User: What surface of putidaredoxin does this minibinder cover?

Model: It lies across the target's N-terminal segment, a stretch of strand, and a helix with its flanking loops. The patch mixes methionines, aliphatic and aromatic side chains with several charged groups. Every structure and effect discussed here comes from a structure prediction model, with no binding measurements behind it.

User: The target sequence is: MGMNTYKIHVTNPDGTRTSLDALEGWQVMEILRDYGLPVKAECGGACCCATCHVYVDADWLDKLPPIGDEEECMLDSALAPKANSRLSCQIVMTPELDGLSLTIAPNGV

The starting binder is: SRLRRIVRRVVRRNEDEFIRLIESMRYRKAFRLVKRRLRRQMSKRERSHVHAALVMAVRMLMAIYEARRRNQ

What does the replacement Y27F, in the binder's second helix, do?

Model: Predicted affinity is essentially unchanged. Phenylalanine rests against the target's M1 and M3 just as tyrosine does, so the hydroxyl appears dispensable. The starting sequence remains the working design.

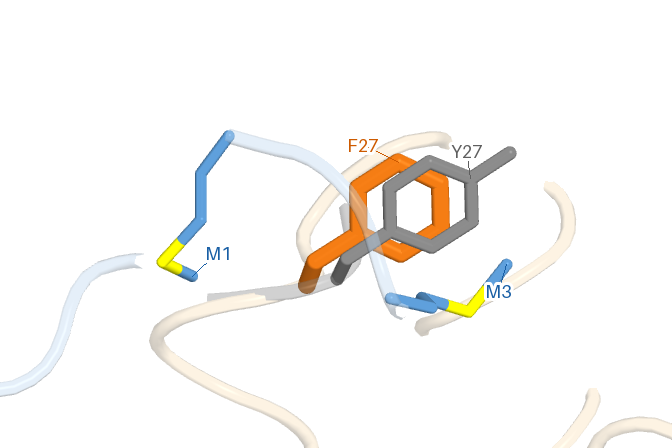
Y27F beside the target's M1 and M3, with the old side chain gray, the new one orange and target residues blue. Here and below, any dashes link polar atoms that lie close in one sampled model; the text follows the consensus of the predictions, so the two can differ.

User: And I22E, in the first helix?

Model: This design scores far below the working design. Isoleucine lies against the target's M3, whereas with glutamate the model cannot place the binder reliably. A charge is probably a poor partner for that nonpolar side chain. I22 stays.

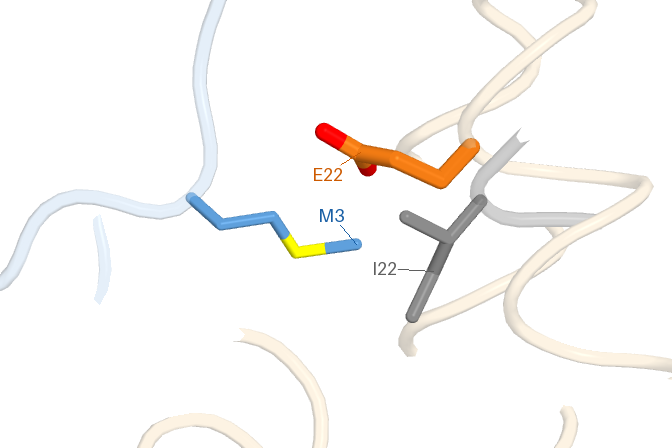
I22E with the target's M3.

User: How does H51R, in the third helix, fare?

Model: It is predicted to impair binding severely. Histidine sits among the target's L23, W26, I31, D34 and Y35, and hydrogen-bonds to the backbone of L23. Arginine yields no trustworthy complex, plausibly because a long, charged chain cannot reproduce the fit of a compact ring. H51 is kept.

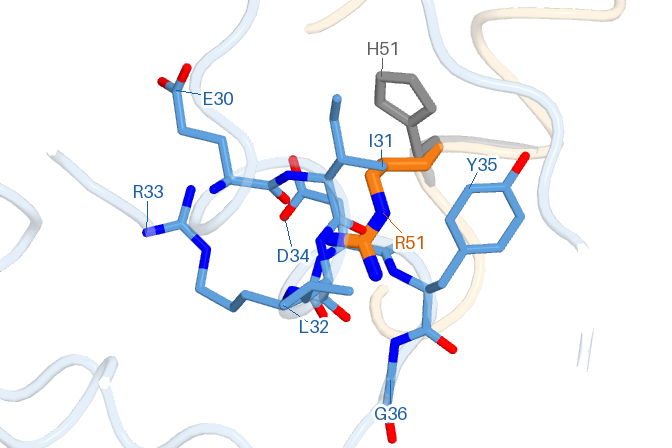
H51R laid onto the earlier design's pose, with target residues E30 through G36.

User: What about M62Q, further along that helix?

Model: Predicted affinity increases. Glutamine keeps methionine's contact with the target's M3, and the binder's I22 and Y65 now reach the target's M1. A polar tip on a chain of similar length may suit this spot while letting the target's N-terminus settle closer. M62Q enters the working design.

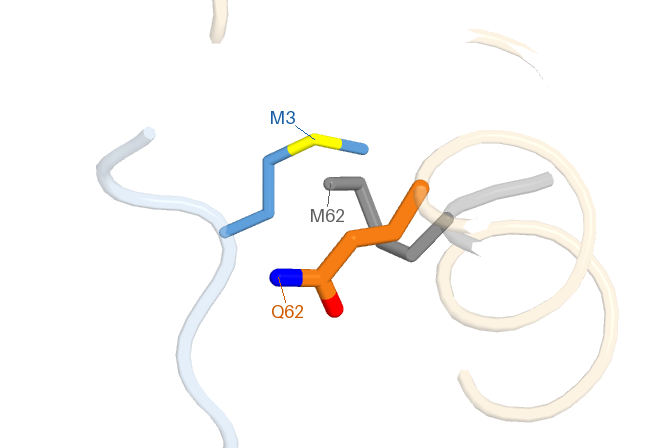
M62Q with the target's M3.

User: What happens with R47K, also in the third helix?

Model: It scores level with the working design. Both side chains are positive and only graze the target's D34, so little changes locally. The binder's I22 loses touch with the target's M1 at no apparent cost. R47 remains.

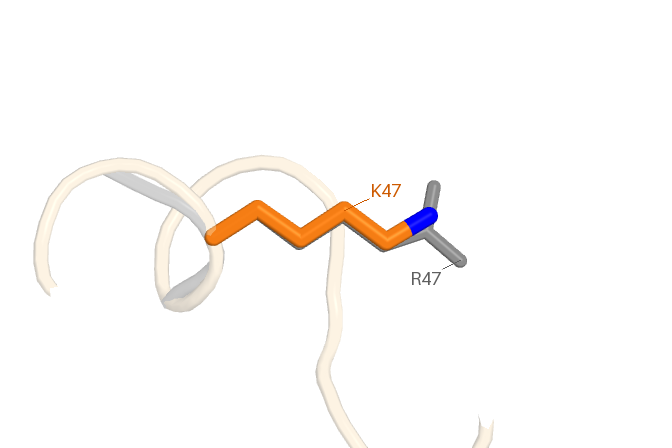
R47K, with no target residue near enough to be drawn.

User: And Q62L?

Model: That design is predicted to bind much more weakly. Glutamine's contact with the target's M3 gives way to an uncertain placement of the whole binder. Since methionine and glutamine both fit, shape may matter more than polarity here: leucine is shorter and branches nearer the backbone. Q62 stays.

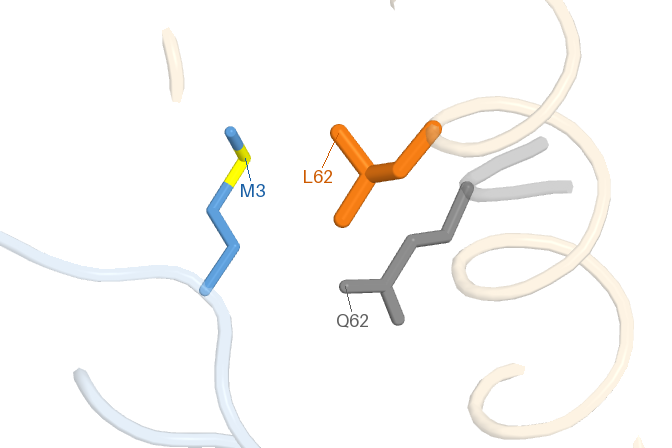
Q62L with the target's M3.

User: What does A52I do in the third helix?

Model: It is expected to reduce affinity sharply. Isoleucine still meets the target's Y35, as alanine does, but the neighbouring H51 loses its backbone hydrogen bond to the target's D34, and the binder's I22 leaves the target's M1. The extra bulk probably nudges the helix out of place, so alanine is retained.

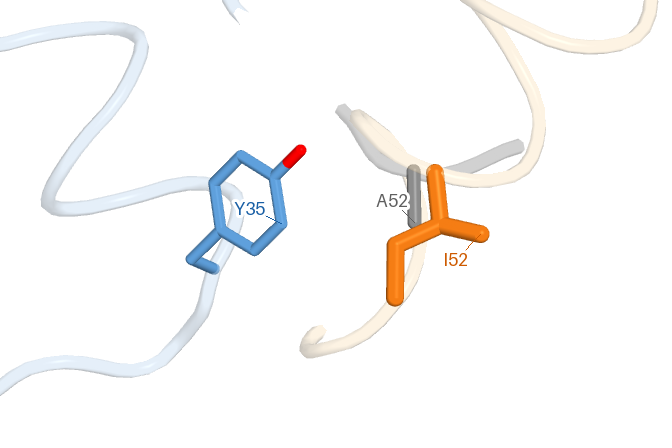
A52I with the target's Y35.

User: And V50L, two positions earlier?

Model: This replacement is predicted to improve binding. Like valine, leucine leans on the target's D34 and shares a backbone hydrogen bond with it. Elsewhere, the binder's I22 and Y65 part from the target's M1, and A52 from its Y35, so the contacts don't explain the gain. Leucine's greater preference for helices may contribute. The working design now carries M62Q/V50L.

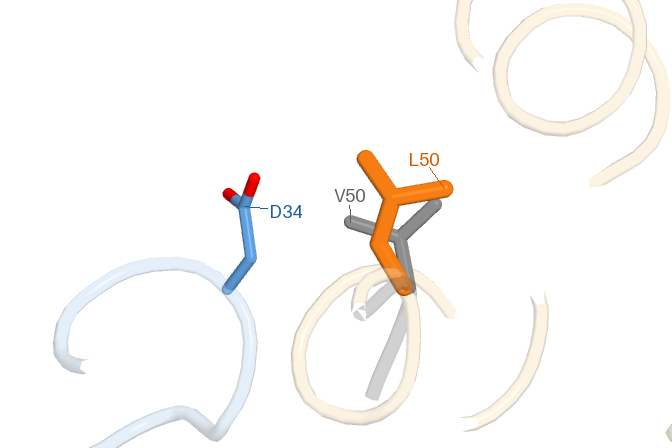
V50L with the target's D34.

User: How about R28K, in the second helix?

Model: No real change in affinity is predicted. In the working design, arginine merely brushes the target's G25, and lysine makes no lasting contact, so there seems little to lose. R28 is kept.

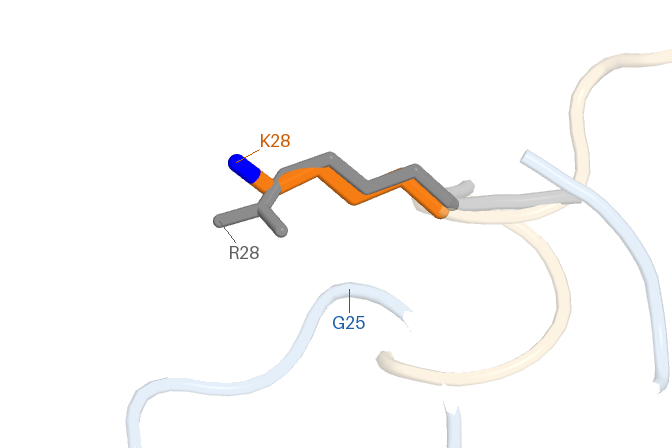
R28K with the target's G25.

User: And R28Y at the same position?

Model: Predicted affinity decreases, although tyrosine trades the glancing contact with the target's G25 for one with its M1. With arginine and lysine performing alike, a flexible positive chain may suit this spot better than a rigid ring. The working design is unchanged.

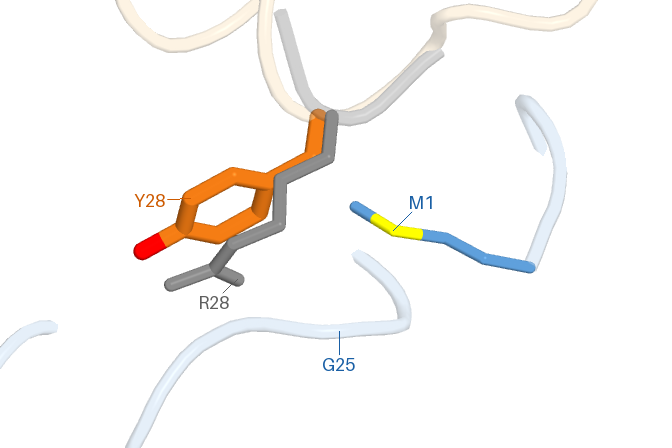
R28Y with the target's M1 and G25.

User: What comes of Y27D?

Model: It scores below the working design. Tyrosine covers the target's M1, G2 and M3, while aspartate holds none of them. The interface also shifts: the binder's F31 leaves M3, its L21 meets W26, and its K35 swaps a salt bridge with D34 for one with E30. The binder's R39 replaces K35 near the like-charged R33 of the target. Given that phenylalanine is tolerated, the ring is probably what matters. Y27 stays.

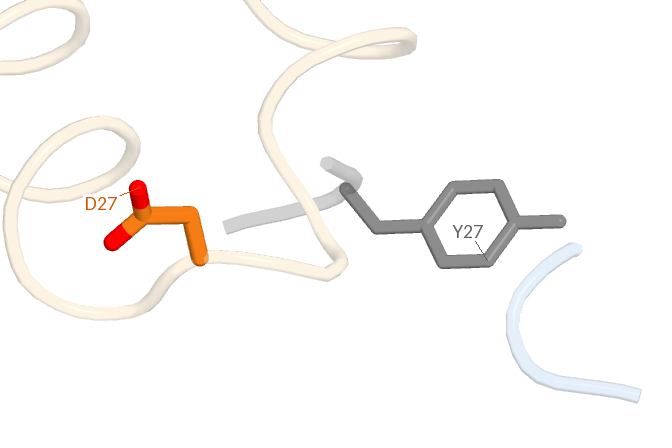
Y27D, with the old binder laid onto the new pose and no target residue near enough to be drawn.

User: What is the effect of V55F, in the third helix?

Model: Predicted affinity falls steeply. Valine nestles against the target's T5 and D21, but with phenylalanine no dependable binding mode emerges. The space is likely too shallow for a ring, and valine remains.

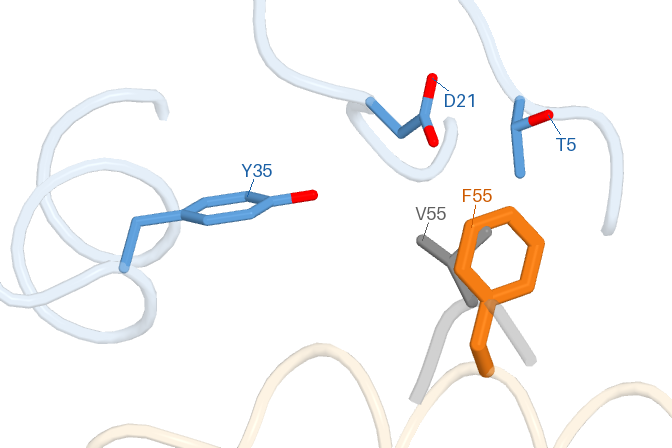
V55F with the target's T5, D21 and Y35.

User: And H51V?

Model: The design is expected to bind far more weakly, and its position on the target becomes uncertain. Valine cannot supply histidine's side-chain hydrogen bond to the target's L23, and offers less surface to W26, I31 and Y35. Together with the arginine result, this suggests the pocket needs both histidine's shape and its polar nitrogen. H51 stays.

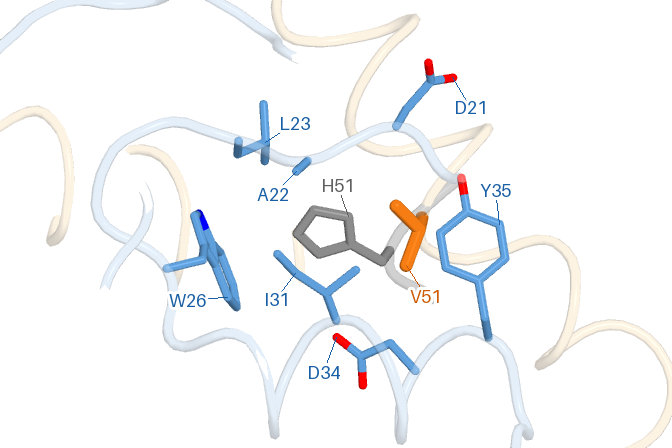
H51V among the target's D21, A22, L23, W26, I31, D34 and Y35.

User: How does V58T do, in the same helix?

Model: Its predicted affinity matches the working design's. Threonine has nearly valine's shape and keeps the contacts with the target's M3 and L23, while the binder's F31 picks up M1. A hydroxyl seems tolerable here, but the replacement is not carried forward.

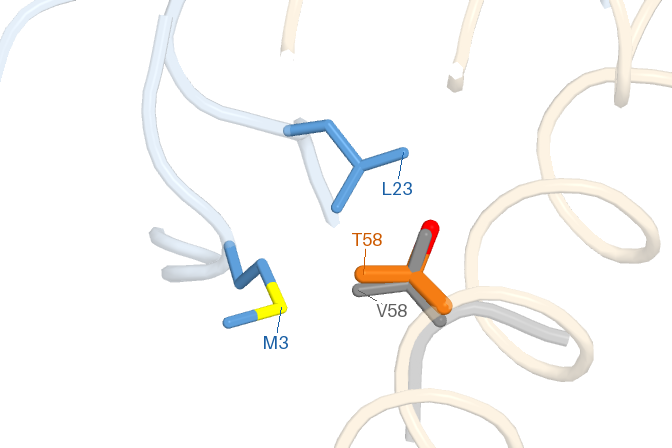
V58T with the target's M3 and L23.

User: What about F31Y, in the second helix?

Model: It is predicted to impair binding heavily. The ring still touches the target's M3, but the binder's I22 and Y27 both lose that methionine. The added hydroxyl probably crowds a snug nonpolar cluster and displaces M3. F31 is retained.

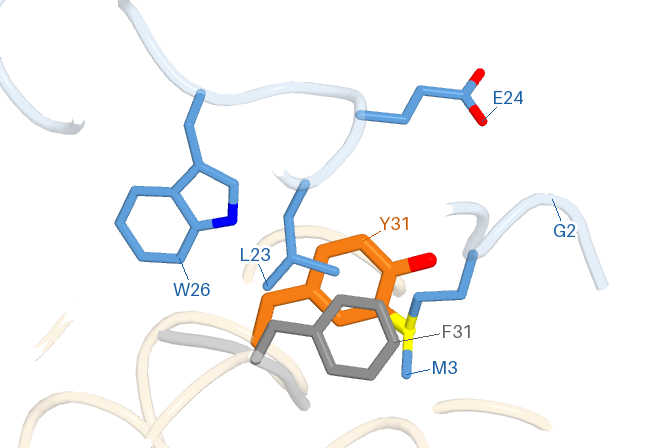
F31Y with the target's G2, M3, L23, E24 and W26.

User: And S48M, in the third helix?

Model: It scores about the same as the working design. The hydrogen bond to the target's G36 runs between backbones and survives the replacement. Methionine also rests on G36, without evident benefit, so serine stays.

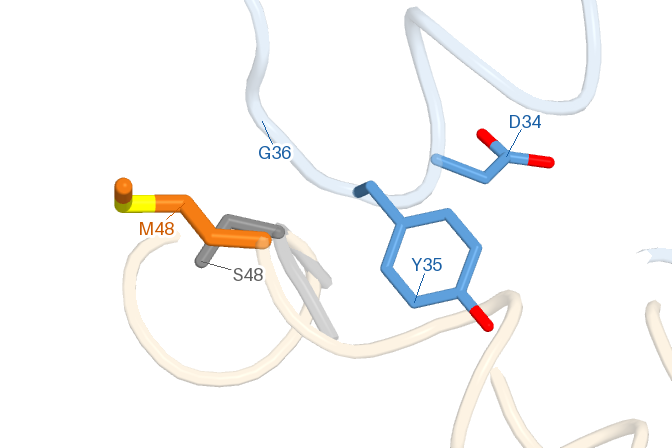
S48M with the target's D34, Y35 and G36.

User: What does A30L do in the second helix?

Model: It is expected to enhance affinity. Alanine has no persistent contact with the target, and leucine only just reaches its M3. The binder's F31 gains the target's M1 and A52 regains Y35, while H51 stops pressing on L23 but keeps its hydrogen bond there. The benefit may be indirect, with leucine bracing the cluster around M3. A30L joins the working design.

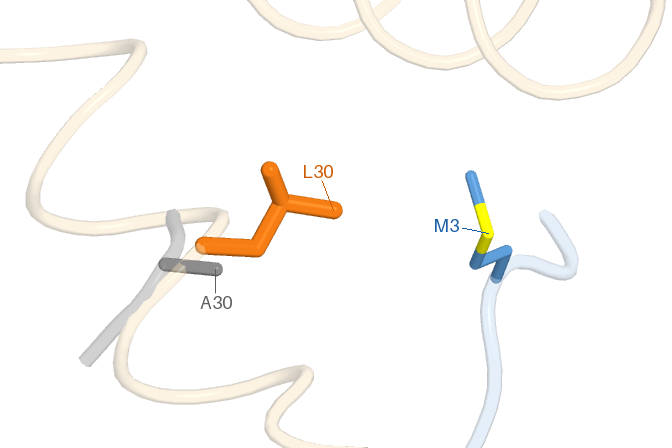
A30L with the target's M3.

User: Which design comes out best overall?

Model: The one carrying A30L/V50L/M62Q. It scores far above the starting binder, and its interface is modelled with confidence.

Its sequence is: SRLRRIVRRVVRRNEDEFIRLIESMRYRKLFRLVKRRLRRQMSKRERSHLHAALVMAVRMLQAIYEARRRNQ

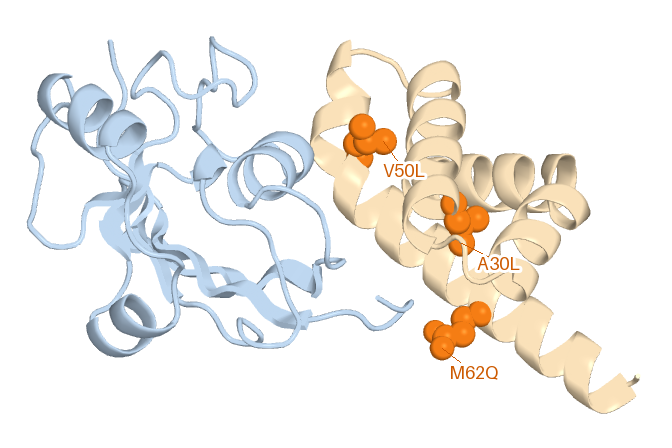
The final complex, with the target pale blue, the binder pale orange and the side chains that differ from the start as orange spheres.

User: So what does this target want from a binder?

Model: The predictions favor two anchors. One is a largely nonpolar cradle for the target's M3, built from the binder's I22, an aromatic ring at 27 and phenylalanine at 31, helped by leucine at 30 and glutamine at 62. The other is histidine at 51, lodged among the target's W26, I31, D34 and Y35 and hydrogen-bonded to the L23 backbone. Around it, they favor leucine at 50 and small side chains at 52 and 55.

The modelled interface also has binder L54 against the target's L23 and W26, and salt bridges from binder K35 and R59 to the target's D34 and D21, though no replacement tests these. Binder positions 47, 48 and 58 accept the alternatives tried, and 28 takes either arginine or lysine.

The predictions argue against acidic residues at binder positions 22 and 27, tyrosine at 28 or 31, leucine at 62, added bulk at 52 or 55, and exchanging the histidine at 51 for arginine or valine.